# Mutating a minibinder against an FMN-binding domain-containing protein

The target was an FMN-binding domain-containing protein from the FCB group.

Target sequence: MTLALAVLLLTAQNPAAPPAKLVASIARLFGPGTRVDTLRVDTASVLRVSRADSLLGFAAVGNVLGKDQPITFLVAIDPADRLKDVDILVYREPYGGEVAYEPWRRQFRGKSAGDSLRVGKEIRSISGATISVHAVTRGVRRMLSDLTAWHQSGAIR

Starting binder: DSFTILYIDGFADLLVDNPDLAAAFRRAGFDLPPPDGDRRRERRRLRRRLRRLMREPALDADDPIFFLFTFRGQTYAVALD

All structures and outcomes here were computed, and none was tested in the lab.

## The binder's strands

The first variant, T70V, replaced binder Thr70, which hydrogen-bonded to the target's Asn14. It ranked lower for predicted binding than the starting design, which remained the reference. No reliable pose emerged. Valine has threonine's shape without the hydroxyl, so lost polarity may have mattered.

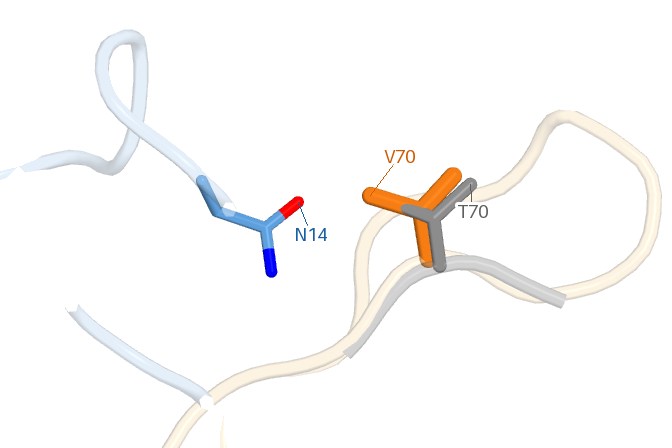
T70V overlaid on the earlier pose near target Asn14, with the old side chain gray, the new one orange and target residues blue. These views use one predicted model apiece and draw its polar contacts as dashes; only those that persist from model to model count as bonds in the text.

D1E lengthened binder Asp1, which made two hydrogen bonds to the target's Thr38. After this mutation, the binder was expected to bind about as before, and it was not kept. Glu1 retained only the backbone-to-backbone bond, suggesting the other was dispensable.

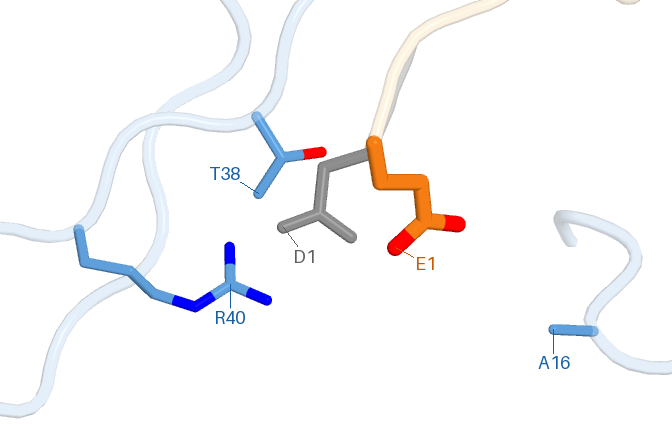
D1E with target Ala16, Thr38 and Arg40.

S2N, I5Q and F67G came together. Binder Ser2 hydrogen-bonded to target Arg35 and touched Asp37. Ile5 lay against the target's Val23, Ile26 and Ala27 while pairing with the backbone of Gly33 and Thr34, and Phe67 covered target Val7 and Leu10. The combination was predicted to be unfavorable, with no dependable pose. Giving up two hydrophobic side chains was plausibly costly, though no single mutation could be blamed.

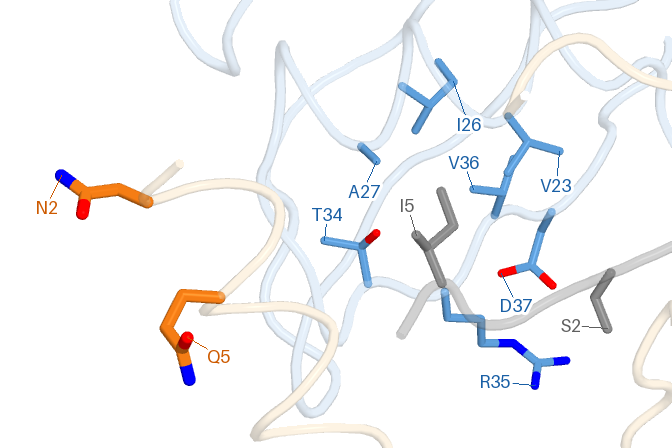
I5Q and S2N overlaid on the earlier pose, near target Val23, Ile26, Arg35 and Asp37.

F3R and Y7R replaced two binder aromatics. Phe3 nestled against target Pro18, Val23 and Val36, also pairing with the Val36 backbone. Tyr7 touched target Ala27 and Pro32 and hydrogen-bonded to the Ala27 backbone. This variant was modelled to bind less tightly than the reference, and its placement was uncertain. Charge probably suited these nonpolar surroundings poorly, but the two effects were not separated.

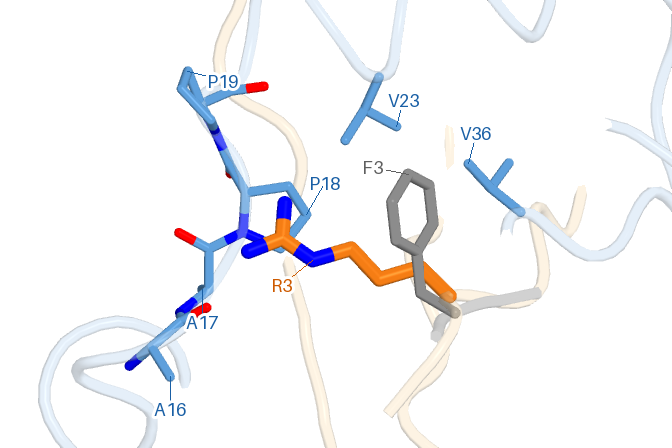
F3R overlaid on the earlier pose, near target Pro18, Val23 and Val36.

I5L swapped in an isomer where the binder met target Val23, Ile26 and Ala27. Against the reference, it ranked lower for predicted binding and gave no trustworthy pose. Hydrophobicity alone seemed insufficient: isoleucine's beta branch favors strands and may also have fitted better.

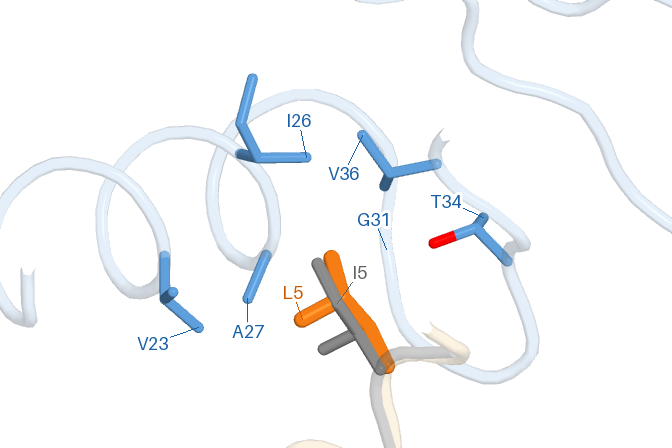
I5L with target Val23, Ile26, Ala27 and Val36.

## The target's N-terminal helix and Arg35

Binder Met54 rested against target Leu3. After M54L, binding was expected to be looser, and the complex could not be placed with confidence. Leucine's branched shape may have been harder to accommodate than flexible methionine.

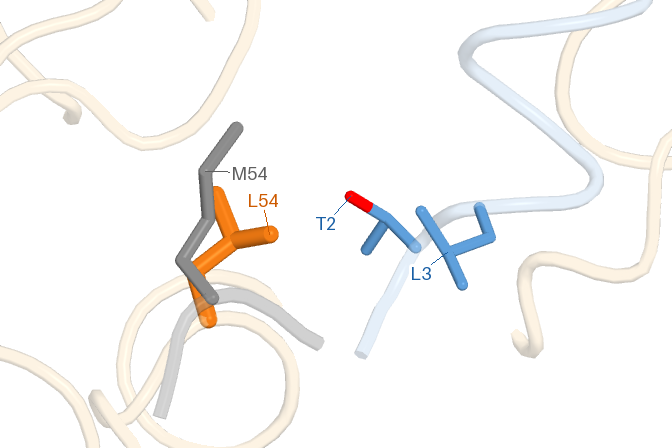
M54L with target Thr2 and Leu3.

S2M changed only the binder serine that contacted target Arg35 and Asp37. The predicted effect was unfavorable, with no settled pose. A long nonpolar side chain could not supply serine's hydrogen bond and likely suited those charged neighbors poorly.

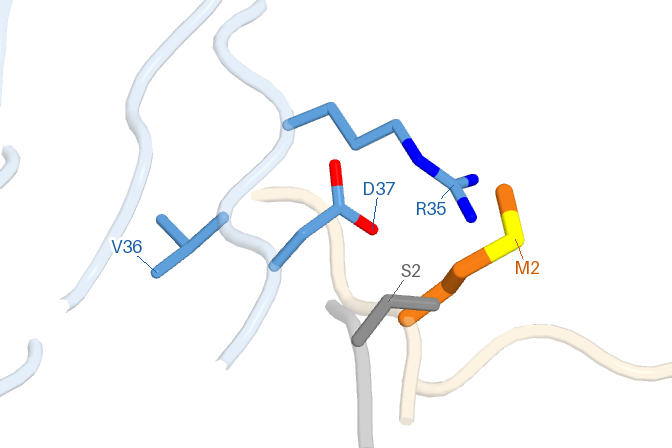
S2M overlaid on the earlier pose, near target Arg35, Val36 and Asp37.

G29L and E56S altered binder loops, where Gly29 grazed target Met1 and Glu56 hydrogen-bonded to the backbone of target Leu3. This variant was computed to bind less tightly than the reference and lacked a clear pose. Losing either glycine's flexibility or glutamate's reach could have been responsible.

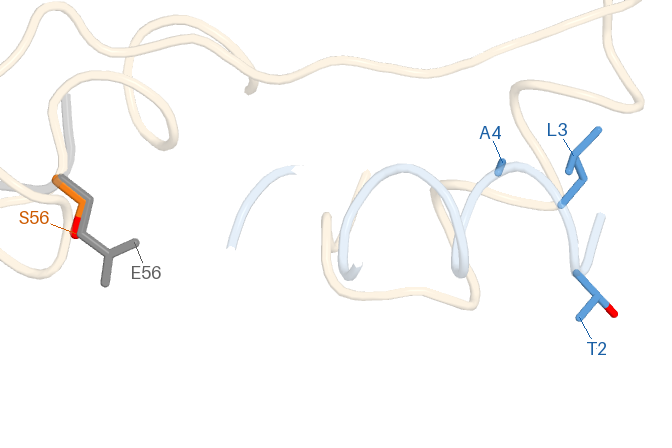
E56S with target Thr2, Leu3 and Ala4.

T4D put an acid at binder Thr4, which only brushed target Thr34 and Arg35. It ranked below the reference for predicted binding, with no reliable pose. The contacts did not explain this, though aspartate's weak preference for strands might have contributed.

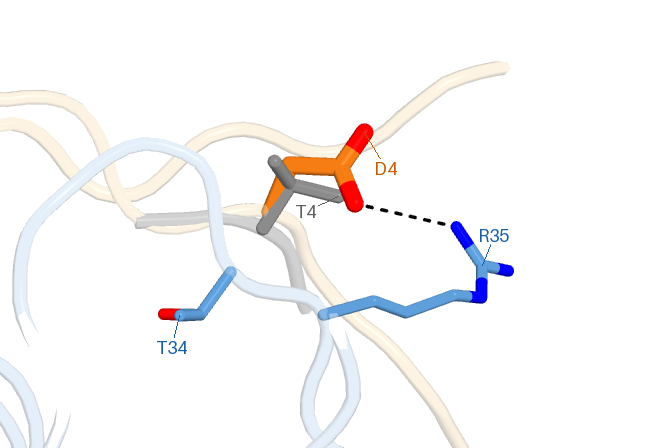
T4D with target Thr34 and Arg35.

F67W enlarged the binder ring lying on target Val7 and Leu10. Afterward, binding was expected to be roughly unchanged, and the mutation was left behind. Trp67 only skimmed target Leu8, while binder Leu68 gained target Thr11. Binder Phe30 lost target Leu3 and Leu10, and the bond from Thr70 to target Asn14 disappeared. The larger ring apparently rearranged contacts without net benefit, and that bond was evidently not essential in every setting.

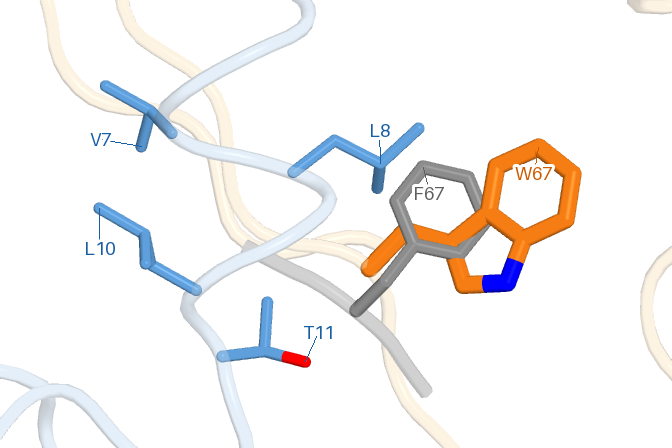
F67W with target Val7, Leu8, Leu10 and Thr11.

I5Q was next paired with L59F. Binder Ile5 sat against target Val23, Ile26 and Ala27, whereas Leu59 had no consistent partner. The pair was predicted to be unfavorable and produced no credible pose. A polar amide in that hydrophobic patch was the likelier culprit, although it was never tested alone.

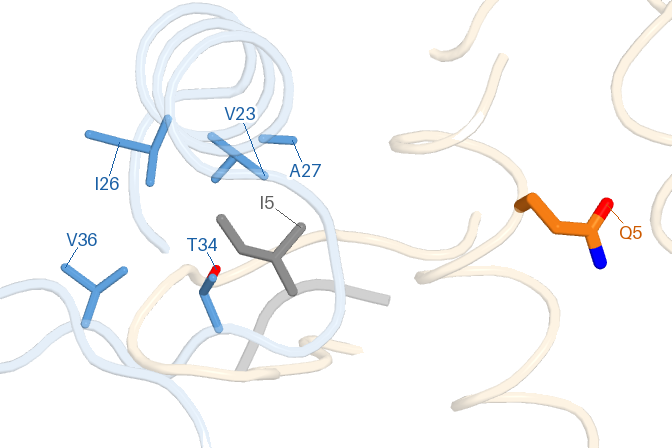
I5Q overlaid on the earlier pose, near target Val23, Ile26, Ala27 and Val36.

## Along the strand pairing and the binder's sheet

D1E, T4I and L68V were combined. Binder Asp1 bonded to target Thr38, Thr4 brushed target Thr34 and Arg35, and Leu68 touched target Ala17 and Pro18. This variant was modelled to bind more tightly and became the reference. Glu1 kept the backbone pairing, Ile4 leaned on target Arg35, Val68 retained leucine's partners, and binder Ile5 gained target Val36. D1E alone had been neutral, so the strand-friendly isoleucine and valine plausibly helped, but neither was isolated.

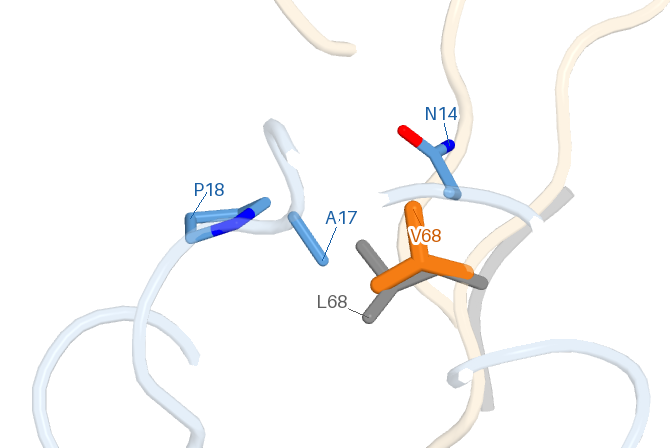
L68V with target Asn14, Ala17 and Pro18.

A79L enlarged binder Ala79, which made glancing contact with target Val23 and Ala27. It ranked about level with the new reference for predicted binding and was not retained. Leu79 reached target Val23 and binder Ala28 gained target Leu10, apparently without net benefit.

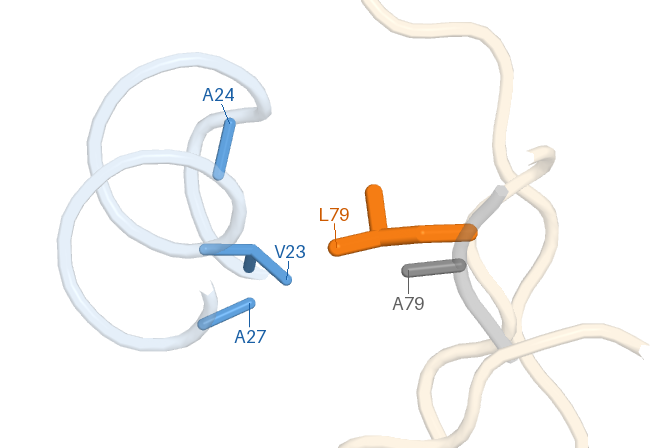
A79L with target Val23, Ala24 and Ala27.

I5L was then combined with L53K. Binder Ile5 now touched target Val23, Ile26, Ala27 and Val36, while Leu53 grazed target Leu3. After both mutations, looser binding was expected, and no firm pose appeared. This matched the result for I5L alone, leaving the lysine's role unknown.

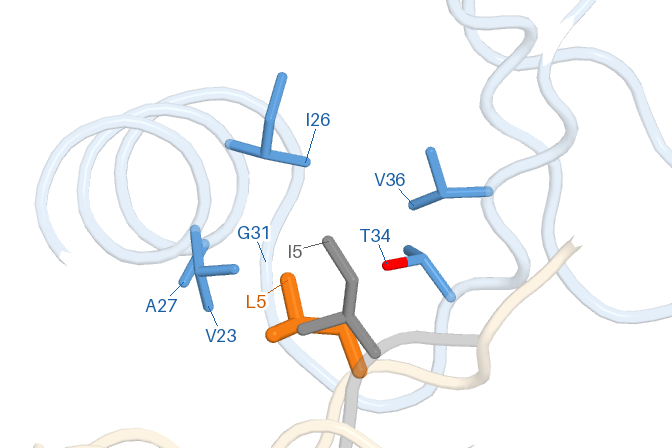
I5L with target Val23, Ile26, Ala27 and Val36.

E1N removed the side-chain charge from binder Glu1, whose backbone paired with target Thr38. It had essentially no predicted effect and was not adopted. Asn1 made the same bond, which presumably depended little on the side chain.

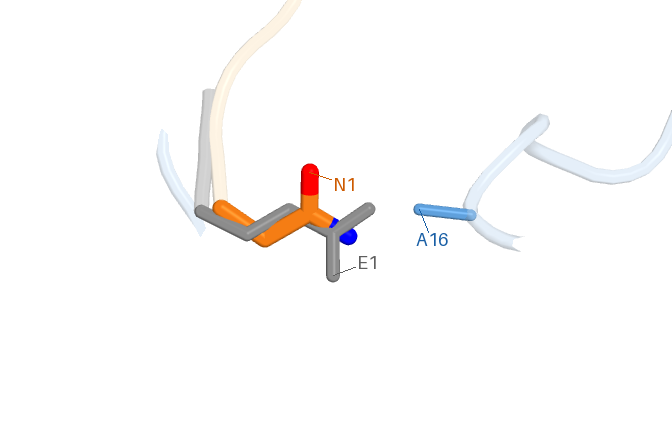
E1N with target Ala16.

## The edges of the interface

Y7D replaced binder Tyr7, which in this reference lay against target Ala27 and Pro32. The variant was computed to bind more tightly and became the reference. Asp7 touched only Pro32, so the contacts did not explain the gain. Attraction to the target's nearby Arg28 was conceivable, but no salt bridge was seen.

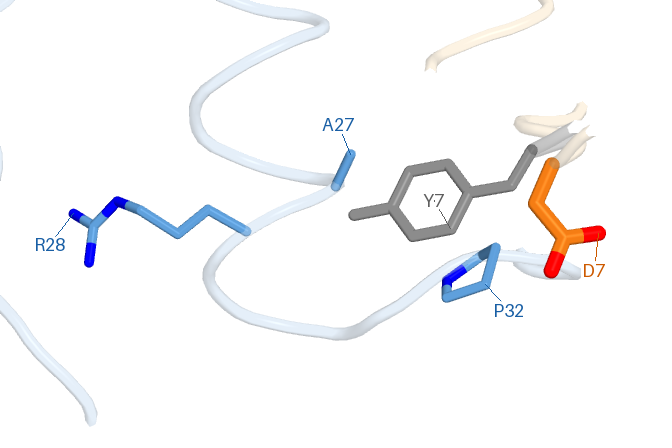
Y7D with target Ala27, Arg28 and Pro32.

A79L was tried on this background, where binder Ala79 just reached target Ala27. It ranked higher for predicted binding and was carried into the reference. Leu79 now settled against target Ala24. Removing the bulky binder Tyr7, which had also touched target Ala27, may have let leucine sit better than before.

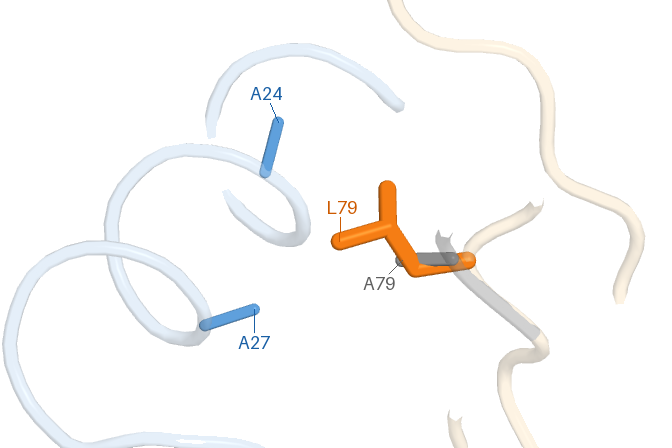
A79L with target Ala24 and Ala27.

E1Q and M54A came as a pair. Binder Glu1 paired with the backbone of target Thr38, and Met54 by now only brushed target Leu3. After these mutations, tighter binding was expected, and both joined the reference. Gln1 kept the backbone bond, while Ala54 had no lasting target contact. Alanine's small size and liking for helices might have suited a site where leucine had not, but the credit could not be divided.

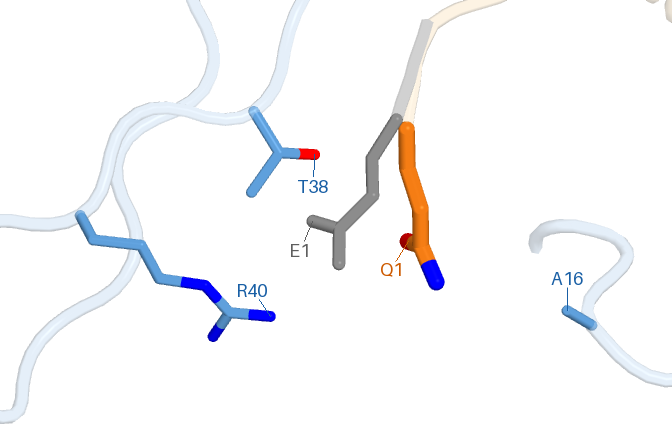
E1Q with target Ala16, Thr38 and Arg40.

S2A, F25A and L59F were made together. Binder Ser2 contacted target Arg35 and Asp37, Phe25 covered target Leu10, and Leu59 now touched target Ala4. The prediction was strongly unfavorable, so the reference stood. Ala2 kept Asp37 but lost the hydrogen bond, Ala25 lost steady contact, and Phe59 met target Leu5. The pose shifted, separating binder Phe66 from target Val23 and Leu79 from target Ala24. Several supports probably gave way together, with no mutation singled out.

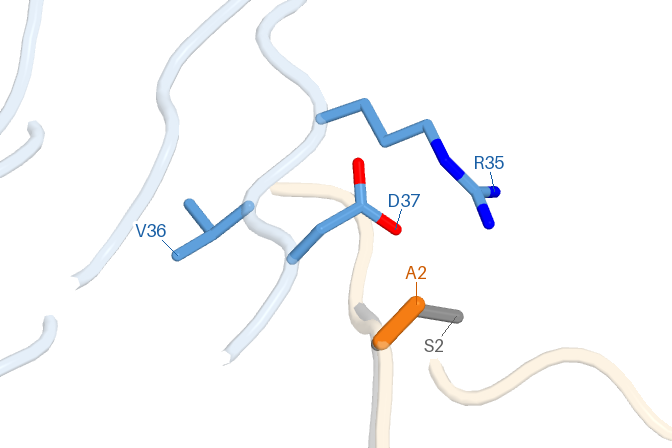
S2A with target Arg35, Val36 and Asp37.

## The whole interface

The best design carried D1Q, T4I, Y7D, M54A, L68V and A79L. It ranked far above the start for predicted binding, with a confidently modelled interface.

Final binder: QSFIILDIDGFADLLVDNPDLAAAFRRAGFDLPPPDGDRRRERRRLRRRLRRLAREPALDADDPIFFVFTFRGQTYAVLLD

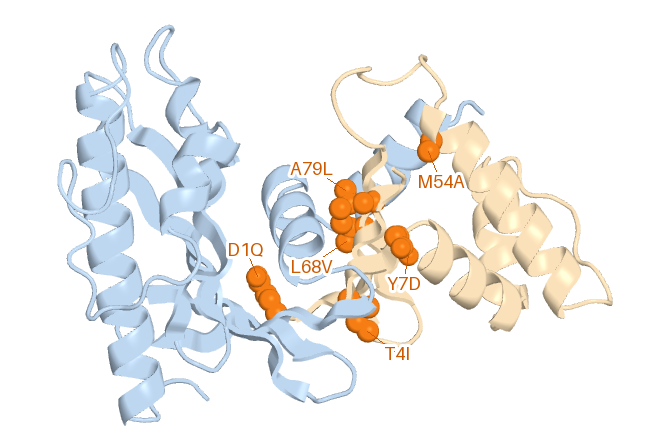
The final complex, with the target pale blue, the binder pale orange and side chains that differ from the start as orange spheres.

The predictions favored a binder strand whose residues 1, 3 and 5 paired with the target's backbone between Gly33 and Thr38. Binder Phe3 and, most clearly, beta-branched Ile5 supplied hydrophobic contact around target Val23 and Val36. Small, polar Ser2 and Gln74 hydrogen-bonded to target Arg35, with Ile4 alongside, while binder position 1 accepted several polar side chains.

On the target's N-terminal helix, the favored design kept binder Phe25, Phe30 and Phe67 around Leu10. Binder Val68 and the Thr70 hydroxyl met target Asn14, and Phe66 and Leu79 lay near target Val23. Aspartate was preferred to tyrosine at binder position 7, and Leu79 helped only after that change.

The predictions argued against leucine at binder positions 5 and 54, methionine at 2, aspartate at 4 and valine at 70. With less certainty, since these came only in combinations, they also disfavored polar or charged residues at 3 and 5 and stripping the rings from 25 or 67.